# Side-chain swaps in a minibinder against an M23 peptidase

Our target was an M23 family peptidase from Rhodovulum, possibly one domain of a larger protein. The site was mostly loops, mixing aromatic and charged side chains.

The target sequence: MIFRALQALALSLAAPPAAGDILLALPIDCWPGYDCNLAAHVDRDPGPGAADYTCGPLSRDGLVRTEFAAPPGTAILAPAPGSVIATRDGRPDGPNAAPARPGDCGNGVILDHGAGWQTRYCHLAPGSVAVPVGRRVARGTRLGRVGTSGAAARPMLGFELRHRGRAVDPFAPDDPVICDAPRGRTLWQDPPPYPRPGGAF

The starting minibinder, 71 residues long: MKINTEEDAEFALLELRSIAREKFEKEGKEPYEISVEKFIEFLEELTAKGELKGFKDSEEFADAFLEFLKR

Computed backbone of the complex, before any changes:
Amino acid sequence: MIFRALQALALSLAAPPAAGDILLALPIDCWPGYDCNLAAHVDRDPGPGAADYTCGPLSRDGLVRTEFAAPPGTAILAPAPGSVIATRDGRPDGPNAAPARPGDCGNGVILDHGAGWQTRYCHLAPGSVAVPVGRRVARGTRLGRVGTSGAAARPMLGFELRHRGRAVDPFAPDDPVICDAPRGRTLWQDPPPYPRPGGAF
Amino acid sequence: MKINTEEDAEFALLELRSIAREKFEKEGKEPYEISVEKFIEFLEELTAKGELKGFKDSEEFADAFLEFLKR
């Protein structure tokens, strides 16, 4: 209880989302930093290197997704109301995944949230897609479960946010990223904390 | 369940915490916070006893850890 009050102080520096922005609840049923971790963020380095939104090392060249490392079977949740516009299921997990290319989404869901906003959910376990194309979903609706389908070395959710056809970093939607500034604008209702050095160990 | 690398141990801890949280939520209780330090102590005890590879699944592993905490 006491330690959570200190996190509330840090949140007082975050700019609120601008009018017309999507507001995102956590798209996964876990507690980041405890039973899941933010393993990677959108690449903010335009060159051949990689940098996350803090200009830190938690990204890979060309990554357009936020990656939540989580146990297999962890529920994946709609972060905002929307409509299911595409699904894919039936691709195998694990060593049989055989990704077609780097960044292969595997099994997944695409939601349209209106106003040009879209989310994509990758690496779902085979048979776990829980919603059909055309379904309207509320925030918190289960979309599927964490697996390793496509290009995922470990169980994870690959979460992709897009606006008007461009990938957007939900932790820092504006360009350019300013590394030494206080926290800027975020699209998260309650932004997950940046992982501590050394990860879980 | 197999724990051969540090990365395997990291994922085992995530899974253990997930199972424990689910059990406490079903009982309407605040979840017990499983620390990295306690988890490492558990792995060291299992290794010393030659018991590290004896678990059928993650639920059995979690039950063993919860018993370890009572000692």
């Amino acid at each position: 209880m006491i330690f959570r009050a200190l996190q509330a102080l840090a949140l007082s520096l975050a700019a609120p989302p601008a009018a017309g922005d999507i507001l995102l609840a956590l798209p996964i049923d876990c507690w980041p930093g405890y039973d899941c971790n933010l393993a990677a963020h959108v690449d903010r380095d335009p060159g051949p290197g990689a940098a996350d939104y803090t200009c830190g090392p938690l990204s890979r060249d060309g990554l357009v997704r936020t990656e939540f490392a989580a146990p297999p079977g962890t529920a994946i949740l709609a972060p905002a109301p929307g409509s299911v516009i595409a699904t894919r299921d039936g691709r195998p997990d694990g060593p049989n995944a055989a990704p077609a290319r780097p960044g292969d989404c595997g099994n997944g869901v695409i939601l349209d949230h209106g106003a040009g906003w879209q989310t994509r959910y990758c690496h779902l376990a085979p048979g776990s897609v829980a919603v059909p194309v055309g379904r309207r979903v509320a925030r918190g609706t289960r979309l599927g479960r964490v697996g390793t389908s496509g290009a995922a070395a470990r169980p994870m959710l690959g979460f992709e946010l897009r606006h008007r056809g461009r990938a957007v970093d939900p932790f820092a939607p504006d360009d350019p990223v300013i590394c030494d500034a206080p926290r800027g604008r975020t699209l998260w209702q309650d932004p997950p904390p940046y992982p501590r050095p050394g990860g879980a160990f | 369940m197999k724990i051969n690398t540090e990365e395997d141990a990291e994922f085992a801890l995530l899974e253990l915490r997930s199972i424990a949280r689910e059990k406490f939520e079903k009982e309407g209780k605040e979840p017990y916070e499983i620390s990295v330090e306690k988890f490492i102590e558990f792995l060291e005890e299992l290794t010393a006893k030659g018991e590290l590879k004896g678990f059928k699944d993650s639920e059995e592993f979690a039950d063993a850890f919860l018993e370890f905490l009572k000692r």

Picture the binder's first helix lying across the site, from the target's R154 and F201, past P71, to D29, W31, Y34 and D35. A loop and the second helix completed the interface. All structures and outcomes here came from computation, and none was measured at the bench. We compared each design with the best so far, the baseline.

## K53N

This swap was a predicted gain and became the baseline. Neither lysine nor asparagine at this loop position steadily touched the target. Elsewhere, the binder's R21 lost its salt bridge to target D29, and P31 its packing on target W31, so the contacts did not explain the gain.

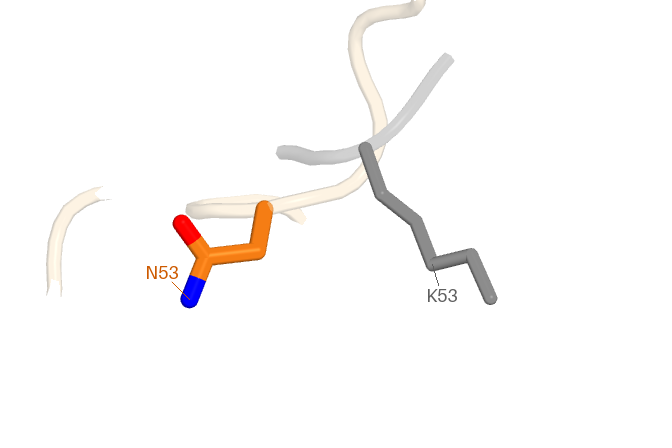
K53N, with the old side chain gray and the new one orange; target residues, blue in other close-ups, are too distant to appear. Throughout, dashed lines are the polar contacts of just the one model drawn; the text counts only contacts that most of the models share.

## L14G

Predicted affinity was about unchanged with L14G, and the baseline stayed. Leucine, in the first helix, had rested against the target's D35 and C36. With glycine, the binder took a different pose and merely grazed target A86 and I110, so we could not call leucine dispensable in the original arrangement.

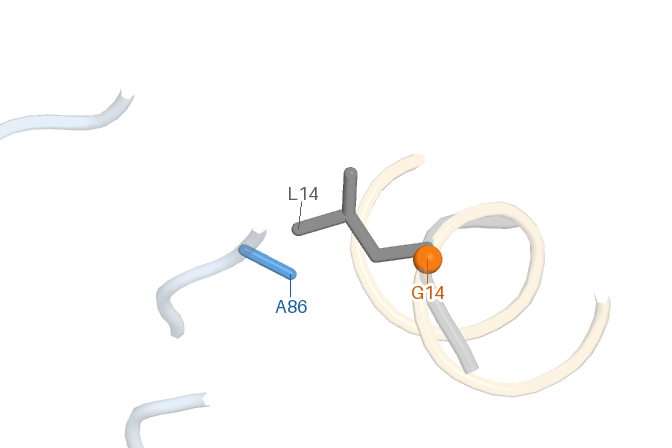
L14G near target A86, with the old binder laid onto the new pose.

## E7Q

E7Q gave a poorer predicted binder. The glutamate, early in the first helix, had packed against the target's R154 and formed a salt bridge with it. Glutamine kept the shape without the charge, and the binder could not be placed reliably, suggesting that the charge mattered.

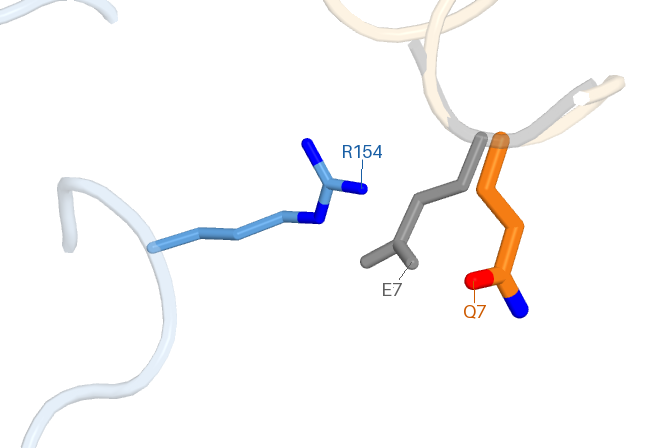
E7Q beside target R154.

## R17M

The calculation disfavored R17M. From the middle of the first helix, arginine had hydrogen-bonded to the backbone of target Y34 and lain against Y34 and D35. Methionine's side chain could not donate that bond, perhaps explaining why no dependable pose emerged.

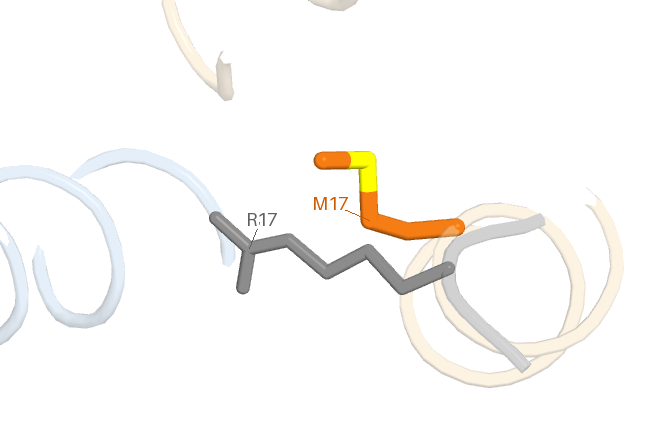
R17M, with the old binder laid onto the new pose and no target residue near enough to draw.

## D8F

Predicted affinity was far lower with D8F. This first-helix aspartate had formed a salt bridge with target R154. Phenylalanine offered bulk and no negative charge, plausibly a poor exchange, and the binder's placement became uncertain.

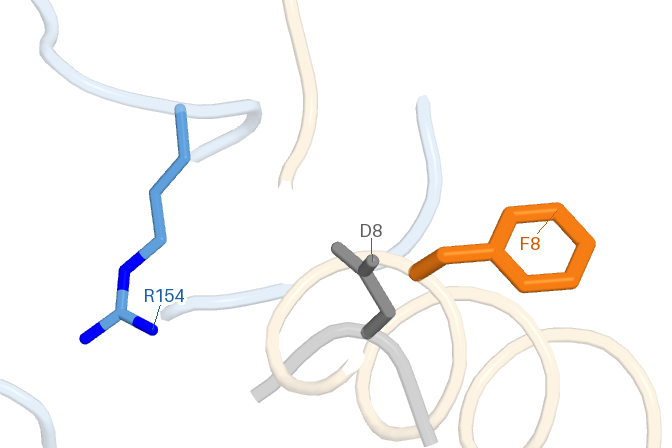
D8F beside target R154.

## S18Y

S18Y brought a large predicted loss. The small serine on the first helix had only brushed the target's D35 and P71. A rigid aromatic ring may have crowded that spot, though we had no trustworthy pose to check.

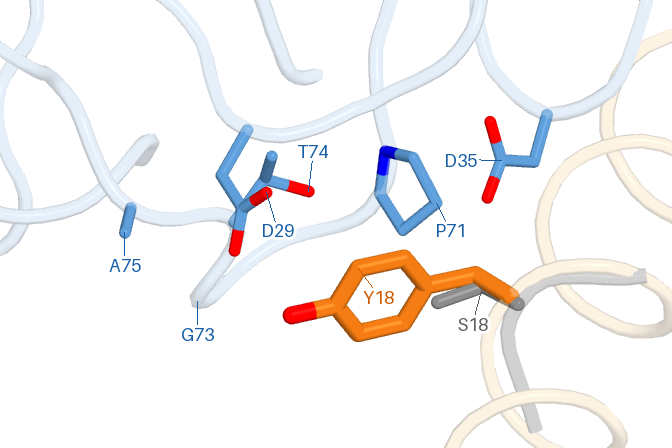
S18Y among target residues including D29, D35, P71 and T74.

## I40V

The calculation was indifferent to I40V, which was not kept. In the second helix, both isoleucine and the smaller valine skimmed target F201, so little changed.

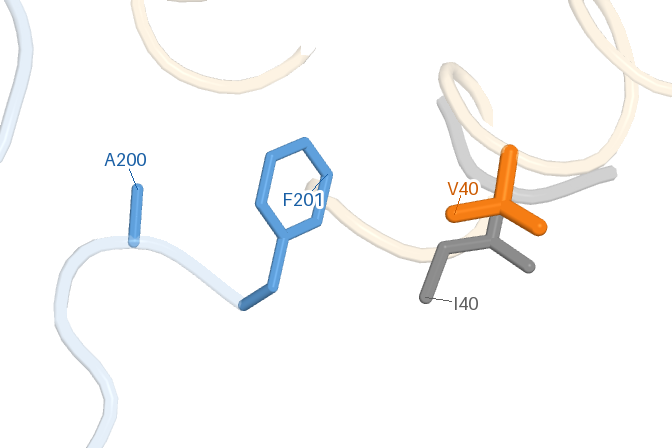
I40V near target A200 and F201.

## E6W/R21W

Together, E6W and R21W made a much poorer predicted binder. Both sat in the first helix, where E6 had grazed target F201, while R21 had packed against target W31 and paired with D35's charge. The new pose was unreliable. Losing that salt bridge was a plausible cause, but we could not separate the swaps.

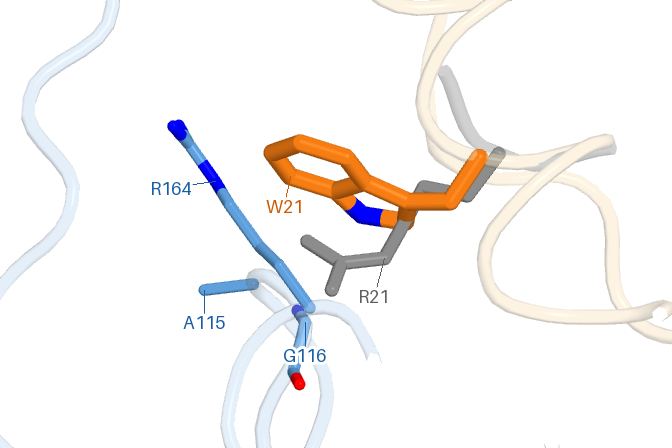
R21W near target A115, G116 and R164, with the old binder laid onto the new pose.

## D8E

D8E lowered predicted affinity. Glutamate retained the charge behind aspartate's salt bridge to target R154, yet no convincing pose resulted. Taken with D8F, this suggested that side-chain size mattered here on this baseline.

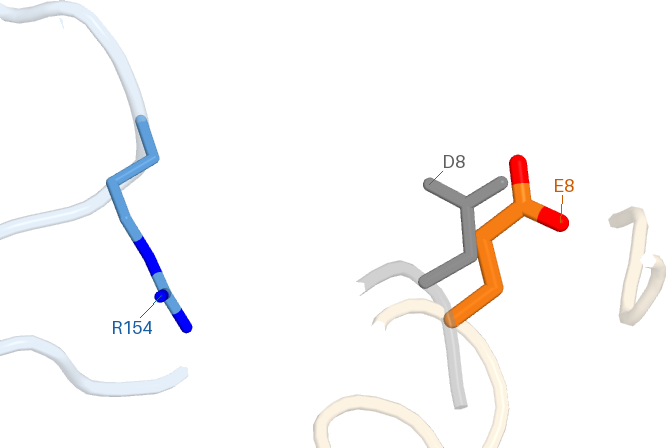
D8E beside target R154.

## S18Q/Y32P

The calculation favored S18Q/Y32P, and both swaps entered the baseline. Where serine had scarcely reached, glutamine hydrogen-bonded to the target's D35 and T74 and packed against D35 and P71. In the binder's loop, proline kept tyrosine's backbone hydrogen bond to target Y34.

The surroundings shifted too. The binder's R21 regained its salt bridge to target D29 and leaned on D35, while P31 returned to target W31. Binder D8 lost its bridge to target R154, and target Y34 lost packing from binder E33 and a backbone hydrogen bond from I34. This design alone could not apportion the credit.

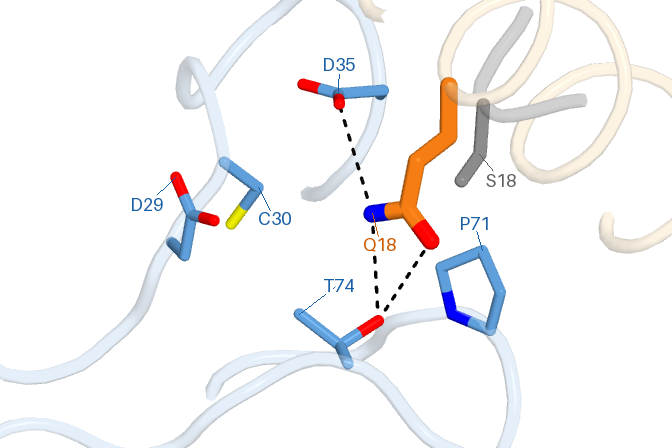
S18Q among target D29, C30, D35, P71 and T74.

## E10Y

With E10Y, predicted affinity was higher, and the swap was carried forward. The first-helix glutamate had hardly met target N37. Tyrosine hydrogen-bonded to it and settled against target A200 and F201. A ring tipped with a hydroxyl apparently suited this partly polar, partly greasy patch.

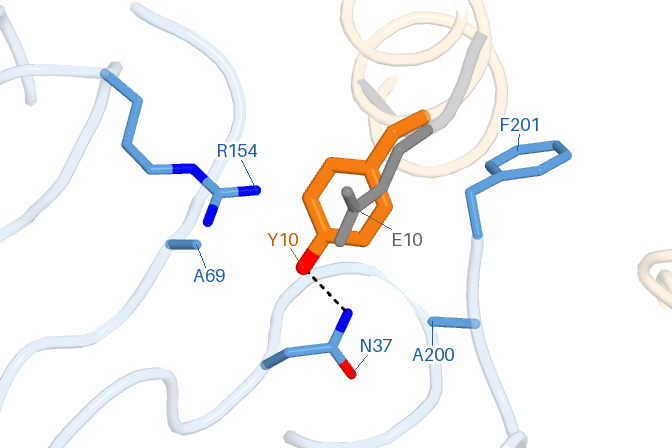
E10Y among target N37, A69, R154, A200 and F201.

## Q18S

Returning to serine with Q18S was a predicted loss. Serine still touched target D35, but the hydrogen bonds to D35 and T74 disappeared. Because the binder's P32 stayed, this design isolated glutamine's contribution, which probably came from its longer polar reach.

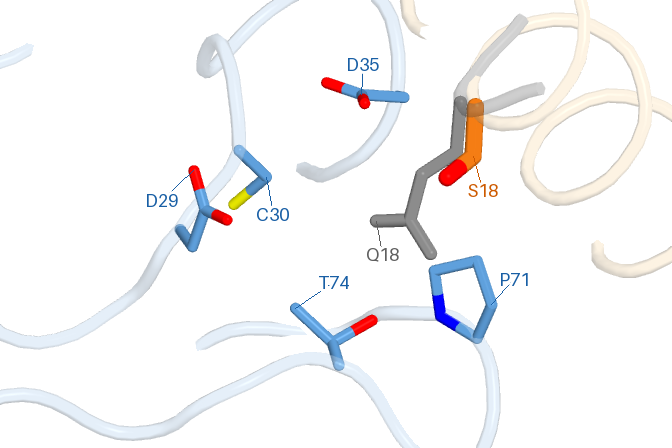
Q18S among target D29, C30, D35, P71 and T74.

## R17M on the updated baseline

This time R17M was strongly disfavored by the calculation. Methionine preserved the packing against target Y34 and D35 but lacked the hydrogen bond to Y34's backbone. New packing, of binder R21 on target Y34 and binder E25 on target W31, did not compensate. That pointed to arginine's charged, hydrogen-bonding tip as the valuable part.

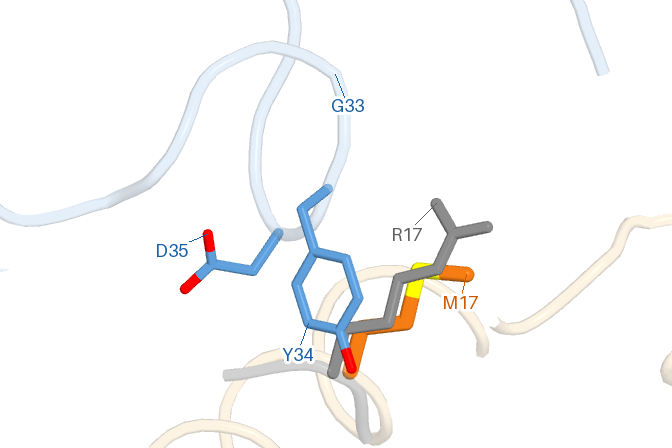
R17M beside target G33, Y34 and D35.

## E25S

E25S left predicted affinity essentially level, so the baseline stood. Late in the first helix, glutamate had made only glancing contact with target W31, and serine made no lasting contact. There was seemingly little to lose.

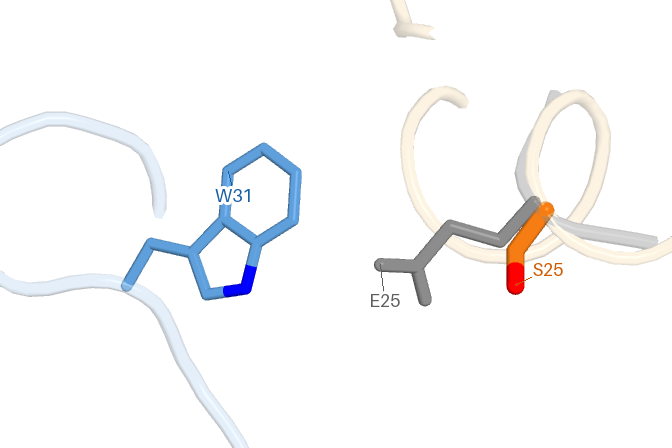
E25S near target W31.

## R17M/I40K

The R17M/I40K design was a poorer predicted binder. Methionine again lay against target Y34 and D35 without the backbone hydrogen bond. Lysine gave up isoleucine's packing on target F201, while binder I34 gained contact with target Y34. The predicted loss was milder than with R17M alone, for no reason the contacts made clear.

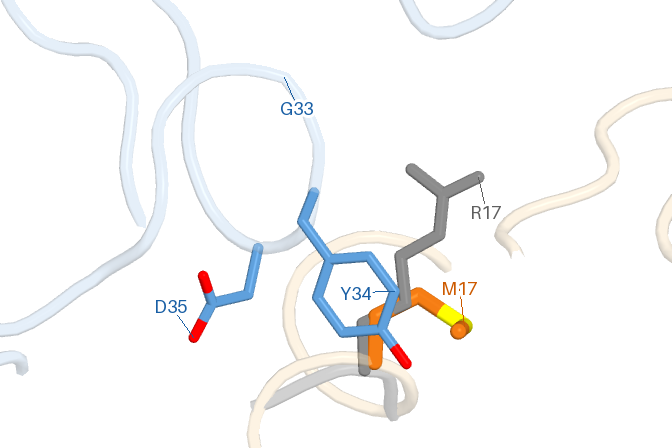
R17M from the paired swap, beside target G33, Y34 and D35.

## E7Y

Predicted affinity fell with E7Y. Tyrosine rested against target R154, where glutamate had formed a salt bridge. As with E7Q, a neutral side chain seemed unable to replace the negative charge.

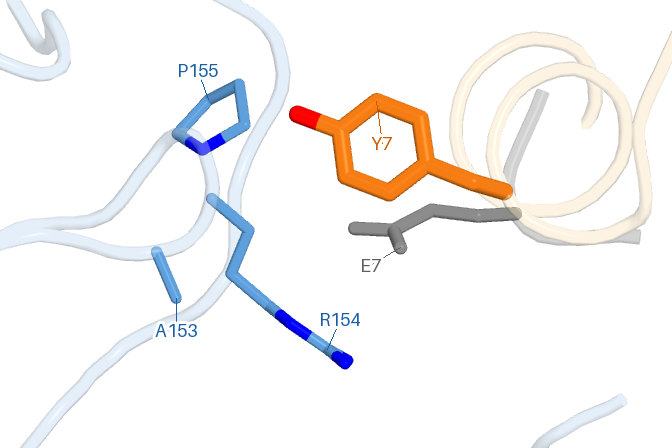
E7Y beside target A153, R154 and P155.

## E22K

E22K produced a better predicted binder and was kept. This first-helix glutamate had had no stable partner, whereas lysine formed a salt bridge with target D29. Reversing the charge likely helped by complementing this acidic part of the site.

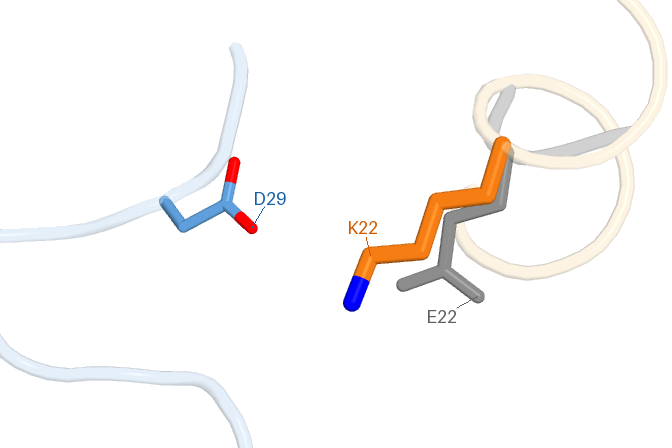
E22K beside target D29.

## The resulting design and its interface

The best design overall carried E10Y/S18Q/E22K/Y32P/K53N, and its predicted affinity was far higher than the starting design's.

Its sequence: MKINTEEDAYFALLELRQIARKKFEKEGKEPPEISVEKFIEFLEELTAKGELNGFKDSEEFADAFLEFLKR

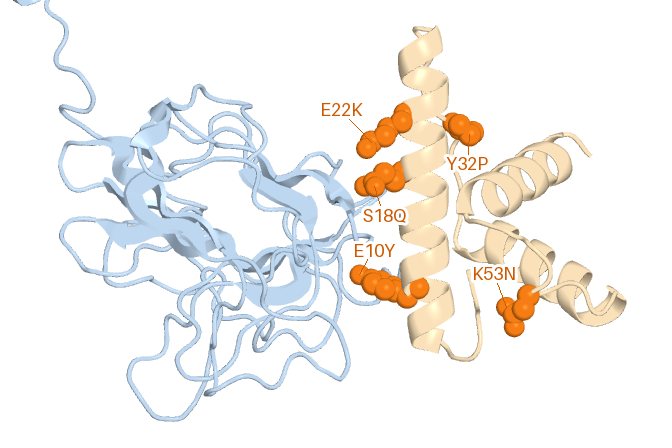
The whole final complex, with the target pale blue, the binder pale orange and side chains that differ from the start as orange spheres.

So what did this target want? The predictions favored a first helix with matching charges: acidic E7 facing the target's R154, and basic R21 and K22 facing its D29, with R21 also reaching D35. Between them, they favored hydrogen-bonding side chains: tyrosine at 10 for target N37, arginine at 17 for the backbone of target Y34, and glutamine at 18 for target D35 and T74.

Nonpolar packing completed the confidently modelled interface, though it was less thoroughly tested. The binder's F11 lay against target A69, A70, R154 and P155, and its L14 against D35, C36 and P71. Binder Y10, L13 and V36 gathered around target F201, while the loop's P31 and P32 met the target's W31 and Y34 region.

The predictions argued against neutralizing binder position 7, placing methionine at 17, using serine or tyrosine at 18, or introducing tryptophans at 6 and 21 together. They also disfavored glutamate and phenylalanine at 8 while its salt bridge was present. At positions 7, 17 and 18, they favored a matched charge or hydrogen bond over packing alone.